The target is 6-pyruvoyl tetrahydrobiopterin synthase from Ditrysia.

Target sequence: MSSLPIVSIIRRETFSSAHRLHSPFLSDEENKKVYGKCNNPNGHGHNYVVLVTVKGPVDPQTGMVMNITDLKKYIKTAILEPLDHKNLDNDVPYFKTMASTTENVAIYVWDQLQRIMEKPQLLHEVKILETEKNHVVYRGGNTYSRKKPDSSCHRSHVSHEVSSDSD

Starting antibody Fv, numbered sequentially along each chain: VH: QITLKESGPTLVKPTQTLTLTCTFSGFSLTNGLIAVSWIRQPPGKALEWLASILGLDIKSNNPSLKSRLTVTKDTSKNQVVLTMTNMDPVDTATYYCARADLYQELSLAFDVWGQGTLVTVSS VL: DIQMTQSPSSLSTSVGDRVTITCRASQGINYQLAWYQQKPGKAPKLLIYAAKRLHSGVASRFSGSGSGTDFTFTISSLQPEDVATYFCQQDLGLHLTFGQGTKLEIK

Predicted complex (target, then binder):
């Protein structure tokens, strides 16, 4: 039994979406302070670039990590159909209760790919370019958890506030 | 209103191929975020997922049943068809089709089920 | 496959009592868990999805909690119409698995 080489393949796609950065957990004043220009009630848009990386052993019979036709279908289903030419906040139910930050878009895309891929363990990375300068990378890390206090009734909470960068 | 209904034979002999049709209304299987799935339940036993199909022909079959399962769709007729080969008496079960909407909550939880059809496999 | 183990397998209790059913996944499934109610001869009915979200039209006495591998389903005050079998289901990916069920009866 021999080991198989491990190779990453990356597929790049683009989509265009409008949104407003607005948190339902913040007051209107706090939203303006936190998000600045991105809080404009009329919204704004980005031409996002998404890079999906899958990583795994090369199949000795096919020579592939994954059939690129399948990867194209996954990206179309998980990213393009729900997000392209959409208002993230108004057209995508997930973002009705979540600020549509690039971080949350990356988590959304990761979770949707994980759900529909035949071999979800092959998903290595989702990278989203919101602008040429603003990039987000997500590799499926779990939620941050603070260690619980000892048996006392006191407990620390991780804040759920969402921040985003704007130019 | 969203509905699903299973149809097909209720009695199948061992080794024969079972074909079941799920006819649905109130939604379309043309986009990639709606799934129709087949789930079975042997009498008195747990539910077992069989197969799923999404709008862009993304399919998944239960690996324990390997290549016995084929799932297809006809979006113009609002139908999903399950084919299961080499039936055996242990495959006697109530067969359900059910719908999940991944778009709403990133969840493959089945919010609408058909009434089910009992398929008996015996000589 | 991700194995889902429910506990207890059956439960008999009184109207008005608090009912707790647990479900354990063989690996981390984050929040990707649903709870169903099934009455004899009927299809399952979705109660809880995403571990803790109540499905539309479901009574508020039903609730869910947990994440990772350990999940809990609770009926705050048992009603006569709640006699049924309850199942958990993981949906981390397309390879879905169900718990073996918990049969709930009234004493």
């Amino acid at each position: 039994m021999s080991s198989l080489p491990i190779v990453s393949i990356i597929r790049r796609e683009t989509f265009s979406s409008a949104h407003r950065l607005h948190s339902p957990f913040l007051s209107d004043e706090e939203n303006k302070k936190v998000y600045g220009k991105c809080n404009n009630p009329n919204g704004h848009g980005h031409n996002y670039v998404v890079l999906v990386t899958v990583k795994g052993p090369v199949d000795p019979q096919t020579g592939m990590v994954m059939n690129i036709t399948d990867l194209k279908k996954y990206i179309k289903t998980a990213i393009l159909e729900p997000l392209d030419h959409k208002n993230l906040d108004n057209d995508v139910p997930y973002f009705k209760t979540m600020a549509s930050t690039t971080e949350n878009v990356a988590i959304y895309v990761w979770d949707q790919l994980q759900r529909i891929m035949e071999k979800p363990q092959l998903l290595h990375e989702v990278k989203i370019l919101e602008t040429e300068k603003n990039h987000v990378v997500y590799r499926g890390g779990n939620t941050y958890s603070r260690k619980k206090p000892d048996s006392s009734c006191h407990r620390s909470h991780v804040s759920h506030e969402v921040s985003s960068d704007s130019d | 209103q969203i509905t699903l209904k299973e149809s097909g034979p209720t009695l199948v002999k061992p080794t024969q191929t079972l074909t079941l049709t799920c006819t649905f209304s109130g939604f379309s299987l043309t986009n990639g975020l709606i799934a129709v799935s087949w789930i079975r339940q042997p009498p008195g036993k747990a539910l077992e997922w069989l197969a799923s199909i999404l709008g862009l022909d993304i399919k998944s079959n239960n690996p324990s049943l390997k290549s016995r399962l084929t799932v297809t769709k006809d979006t113009s007729k609002n139908q999903v068809v399950l084919t299961m080969t080499n039936m055996d008496p242990v495959d006697t079960a109530t067969y359900y089709c059910a719908r999940a909407d991944l778009y709403q909550e990133l969840s493959l939880a089945f919010d609408v089920w058909g009434q089910g059809t009992l398929v008996t496999v015996s000589s | 496959d991700i194995q889902m183990t429910q506990s207890p397998s059956s439960l008999s209790t009184s109207v008005g009592d608090r009912v707790t059913i647990t479900c354990r996944a063989s690996q981390g499934i984050n929040y990707q868990l649903a709870w169903y109610q099934q009455k004899p001869g009927k299809a399952p009915k979705l109660l809880i999805y995403a571990a803790k979200r109540l499905h539309s039209g479901v009574a508020s006495r039903f609730s869910g909690s947990g994440s990772g591998t350990d999940f809990t389903f609770t009926i705050s005050s048992l009603q006569p119409e709640d006699v049924a079998t309850y199942f958990c289901q993981q949906d981390l990916g397309l390879h879905l698995t169900f718990g073996q069920g918990t049969k709930l009866e009234i004493k």

All structures and outcomes here come from computation rather than measurement.

## Candidate 1: heavy position 106

Bearing L to D at heavy position 106, the antibody is predicted to bind far less strongly. This CDR-H3 leucine lies against target Y94, Y108 and Q112, while its backbone hydrogen-bonds to target R115. With aspartate, no reliable pose emerges, probably because a short, charged side chain is costly to bury against aromatic rings.

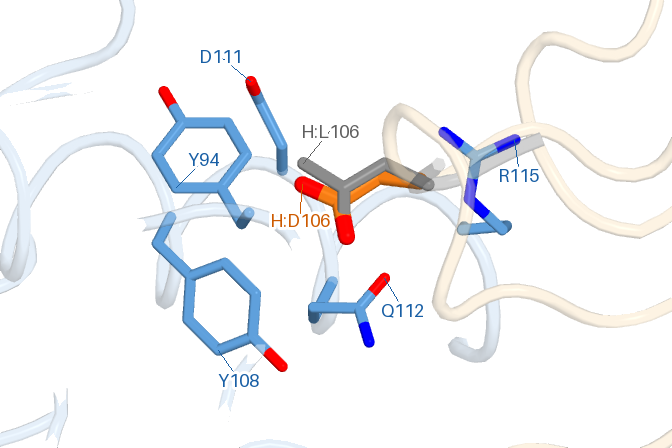
L to D at heavy position 106, on the earlier pose, with the old side chain gray, the new orange, and target Y94, Y108, D111, Q112 and R115 blue. Dashes in these pictures mark polar contacts in a single prediction; the discussion ignores those that don't recur across predictions.

## Candidate 2: heavy position 58

By the model's reckoning, I to Q at heavy position 58 gives a much weaker binder than the running best. The CDR-H2 isoleucine rests on Y74 and T77 of a target helix, whereas the glutamine variant cannot be placed with confidence. A polar amide seems a poor partner for the ring and methyl group there.

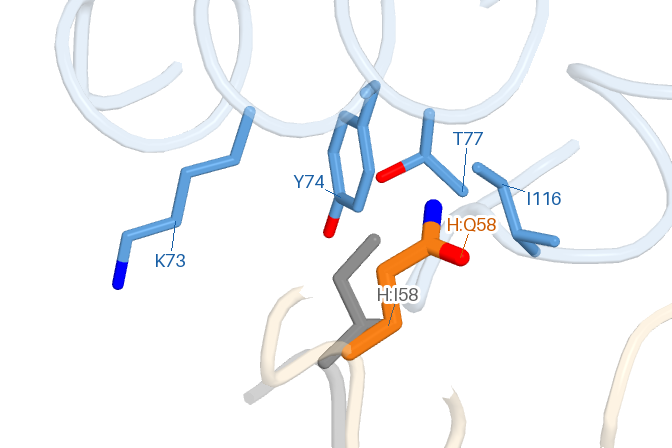
I to Q at heavy position 58, on the earlier pose, with target K73, Y74, T77 and I116.

## Candidate 3: light position 32

The mutation Q to R at light position 32 looks, in prediction, like a large step backward. The CDR-L1 glutamine hydrogen-bonds to target R115; with arginine, the binding geometry becomes uncertain. Added bulk and repulsion between two positive charges are both plausible causes.

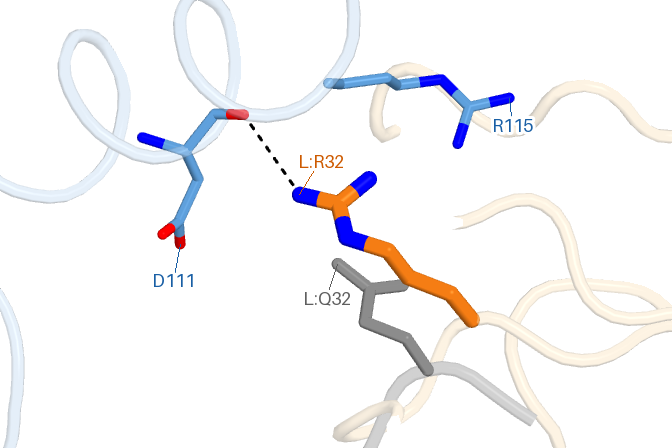
Q to R at light position 32, with target D111 and R115.

## Candidate 4: heavy position 31

With N to R at heavy position 31, the antibody is predicted to bind far more strongly, and it becomes the running best. Both versions of this CDR-H1 residue only graze target E81. Elsewhere, hydrogen bonds form from heavy S60 to target E118, from the heavy L102 backbone to target Q112, and from heavy Y103 to target E81, although that tyrosine leaves target P93. Attraction to the glutamate may help seat the loops, but direct contact alone does not explain the gain.

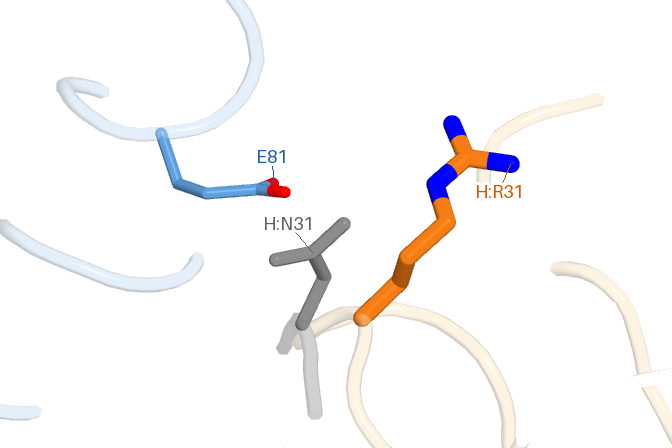
N to R at heavy position 31, with target E81.

## Candidate 5: heavy position 106

The model rates Y in place of L at heavy position 106 as weaker than the running best. Leucine now touches target Y94, Y108, D111 and Q112 and keeps its backbone bond to target R115. Tyrosine holds no consistent contact, suggesting that its ring is too large for the site.

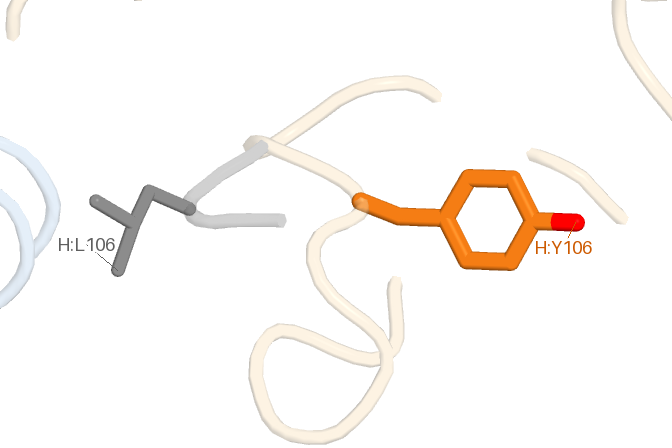
L to Y at heavy position 106, with the old binder laid onto the new pose.

## Candidate 6: heavy position 56

On computed evidence, L to R at heavy position 56 is a major setback. The CDR-H2 leucine leans on target T77, and the arginine variant finds no dependable pose. Positive charge is evidently not useful everywhere on this surface, perhaps because this position needs nonpolar packing and lies near target K76.

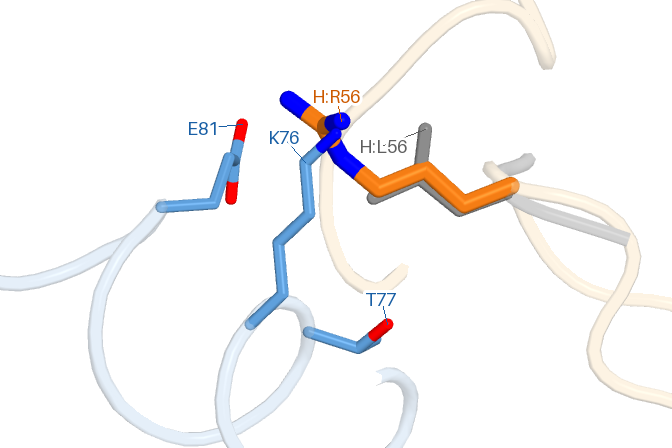
L to R at heavy position 56, on the earlier pose, with target K76, T77 and E81.

## Candidate 7: light position 94

Carrying L to Y at light position 94, the antibody is expected to bind much less strongly. The CDR-L3 leucine nestles against target R115 and I116 and shares a backbone-to-backbone hydrogen bond with that arginine. Tyrosine lies against target E118 instead, and heavy S60 loses its bond to that glutamate, although heavy L33 gains contact with target Q112. The larger ring apparently shifts the loop out of register.

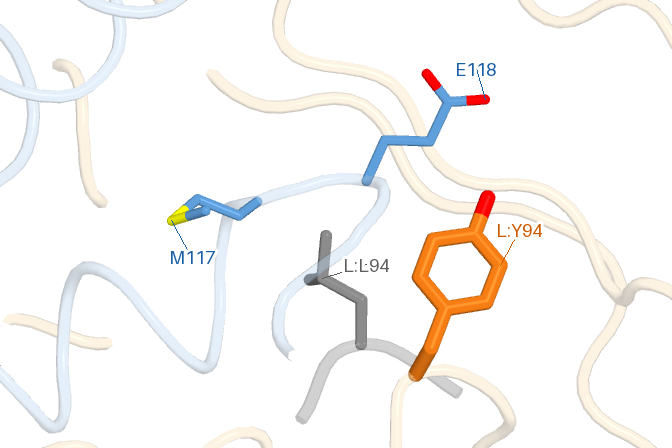
L to Y at light position 94, with the old binder on the new pose beside target M117 and E118.

## Candidate 8: heavy position 106

As modelled, L to P at heavy position 106 gives a stronger binder than the running best, and the mutation is carried forward. Proline keeps the packing against target Y94, D111 and Q112, here without the target Y108 contact or the backbone bond to target R115. Meanwhile, heavy L33 reaches target Q112, and light Q32 gains a hydrogen bond to target R115. Proline restricts the backbone, so it may hold CDR-H3 in a suitable shape while still offering a nonpolar surface.

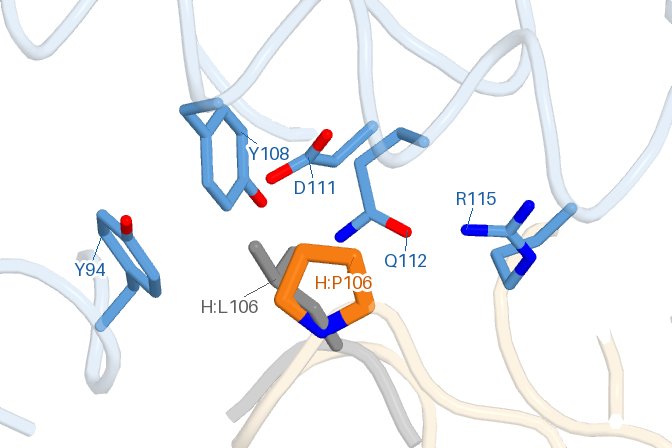
L to P at heavy position 106, with target Y94, Y108, D111, Q112 and R115.

## Candidate 9: heavy position 60

The prediction for S to D at heavy position 60 is a step backward. In the running best, this CDR-H2 serine only brushes target E118; aspartate presses a like charge against it. Repulsion probably outweighs the new contacts with target Q114, namely packing by light L92 and a backbone hydrogen bond from light G93.

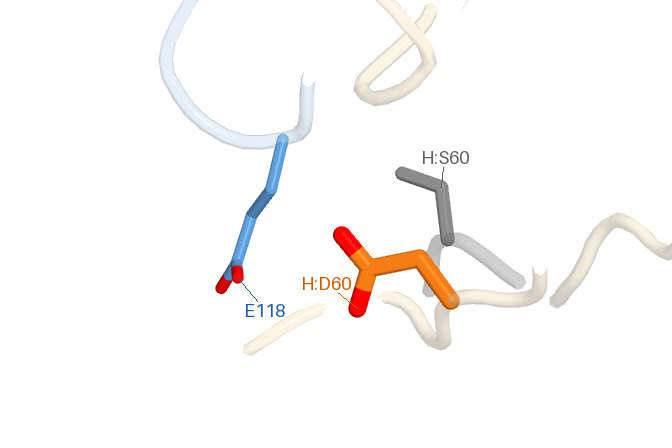
S to D at heavy position 60, with target E118.

## Candidate 10: heavy position 32

Bearing G to R at heavy position 32, the antibody has far lower predicted affinity. The CDR-H1 glycine makes glancing contact with target T77 and E81, and arginine leaves the complex without a trustworthy pose. Despite the nearby negative charge, there may be no room for a long side chain, or the loop may need glycine's flexibility.

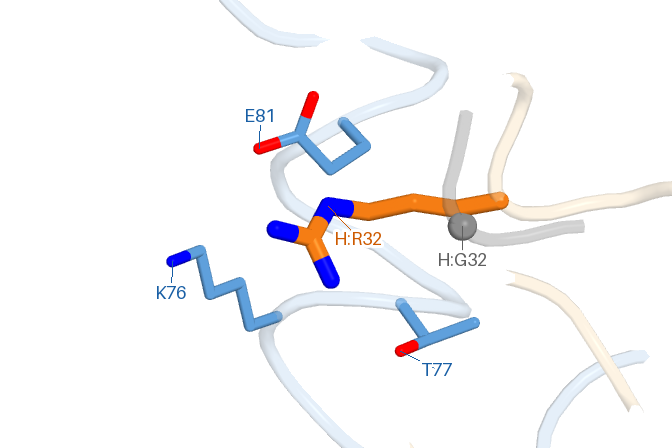
G to R at heavy position 32, with target K76, T77 and E81.

## Candidate 11: light position 91

By the model's estimate, D to G at light position 91 makes a stronger binder, which becomes the running best. This CDR-L3 aspartate forms a salt bridge with target R115 in the starting design, but by now offers only a backbone hydrogen bond, which glycine preserves. Heavy P106 gains contact with target Y108, while light Q32 loses its bond to target R115. Removing a carboxylate that no longer pairs with the target may lower the cost of shedding water.

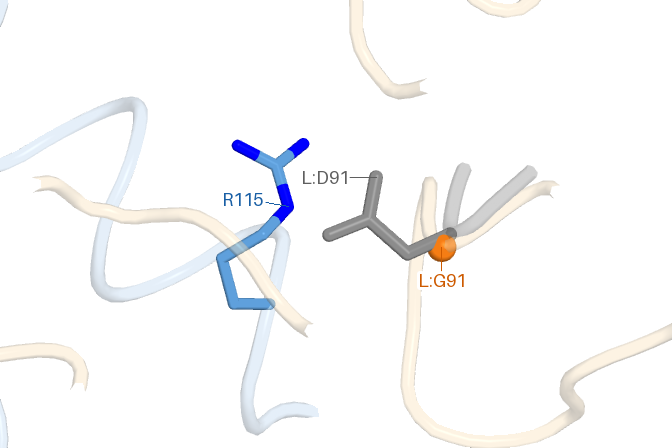
D to G at light position 91, with target R115.

## Candidate 12: heavy position 106

In the calculations, P to S at heavy position 106 looks like a severe loss. Proline now fits against target Y94, Y108, D111 and Q112, with a backbone bond to target R115. Serine retains only that bond. Light L92 and L94 also lose their backbone bonds to target R115, and heavy L33 parts from target Q112. A small polar residue seems to supply neither the packing nor the rigidity that supports the surrounding interface.

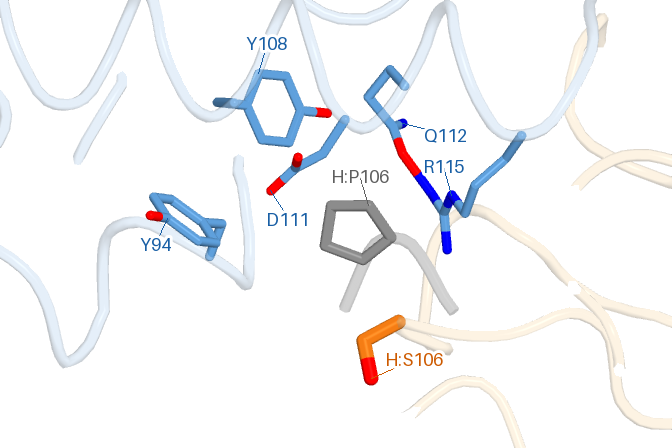
P to S at heavy position 106, with target Y94, Y108, D111, Q112 and R115.

## Candidate 13: light position 32

With Q to F at light position 32, the antibody is predicted to bind far more weakly. Glutamine lies along target R115, whereas phenylalanine meets target D111 and Q114. Light L92 gains packing against target Q114 and P120, and light G93 a backbone bond to target Q114, but heavy L33, P106 and L108 lose target Q112, Y108 and R115, respectively. As with arginine here, bulk may be the problem, in this case shifting contact away from the heavy chain.

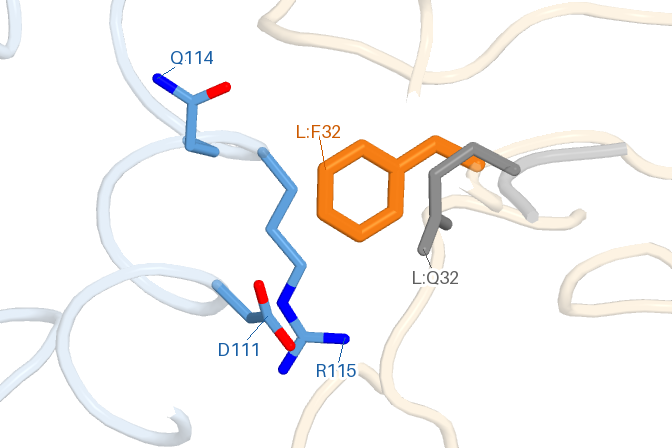
Q to F at light position 32, with target D111, Q114 and R115.

## Candidate 14: heavy position 106

The model judges P to I at heavy position 106 much weaker than the running best. Isoleucine keeps the backbone bond to target R115 but none of proline's packing. Heavy L108 and light Q32 lose contact with that arginine, though light L94 gains it, and heavy L33 leaves target Q112. Nonpolar character alone appears insufficient, and branching close to the backbone may fit badly.

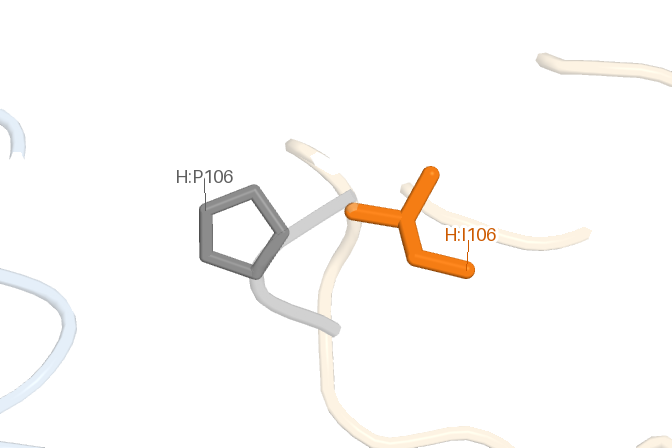
P to I at heavy position 106, with the old binder laid onto the new pose.

## The resulting design

The overall best is candidate 11, which is predicted to bind far more strongly than the start. It combines N to R at heavy position 31, L to P at heavy position 106 and D to G at light position 91.

Final sequence: VH: QITLKESGPTLVKPTQTLTLTCTFSGFSLTRGLIAVSWIRQPPGKALEWLASILGLDIKSNNPSLKSRLTVTKDTSKNQVVLTMTNMDPVDTATYYCARADLYQEPSLAFDVWGQGTLVTVSS VL: DIQMTQSPSSLSTSVGDRVTITCRASQGINYQLAWYQQKPGKAPKLLIYAAKRLHSGVASRFSGSGSGTDFTFTISSLQPEDVATYFCQQGLGLHLTFGQGTKLEIK

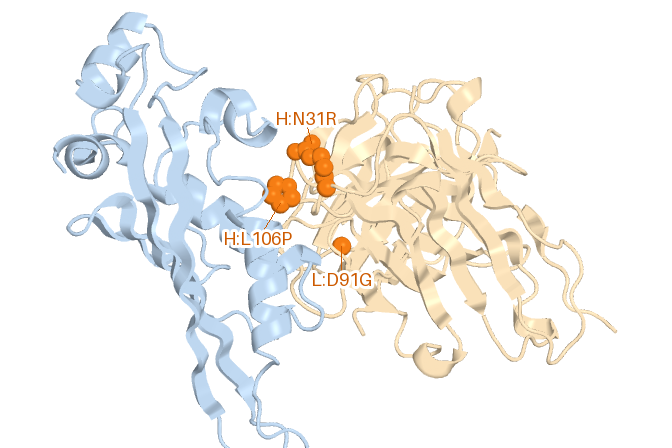
The final complex, with the target pale blue, the binder pale orange and side chains that differ from the start as orange spheres.

## What the target asks of a binder

The predictions favor surrounding target R115 with backbone hydrogen bonds, from heavy P106 and light G91, L92 and L94, and with packing from heavy L102, heavy L108 and light Q32. An acidic partner at light position 91 is not required. Against target Y94, Y108, D111 and Q112, they prefer compact, rigid proline at heavy position 106.

They also favor aliphatic side chains along the target helices: heavy L56 and I58 around target T77, and light L94 on target I116. The target's glutamates suit positive or hydrogen-bonding partners. In the final model, target E81 forms a salt bridge with heavy R31 and a hydrogen bond with heavy Y103, while target E118 bonds to heavy S60 and light H95.

The predictions disfavor polar or charged replacements at heavy positions 56, 58 and 106, negative charge beside target E118, and added bulk at heavy position 32 or light positions 32 and 94. New contacts around target Q114 do not make up for the accompanying losses.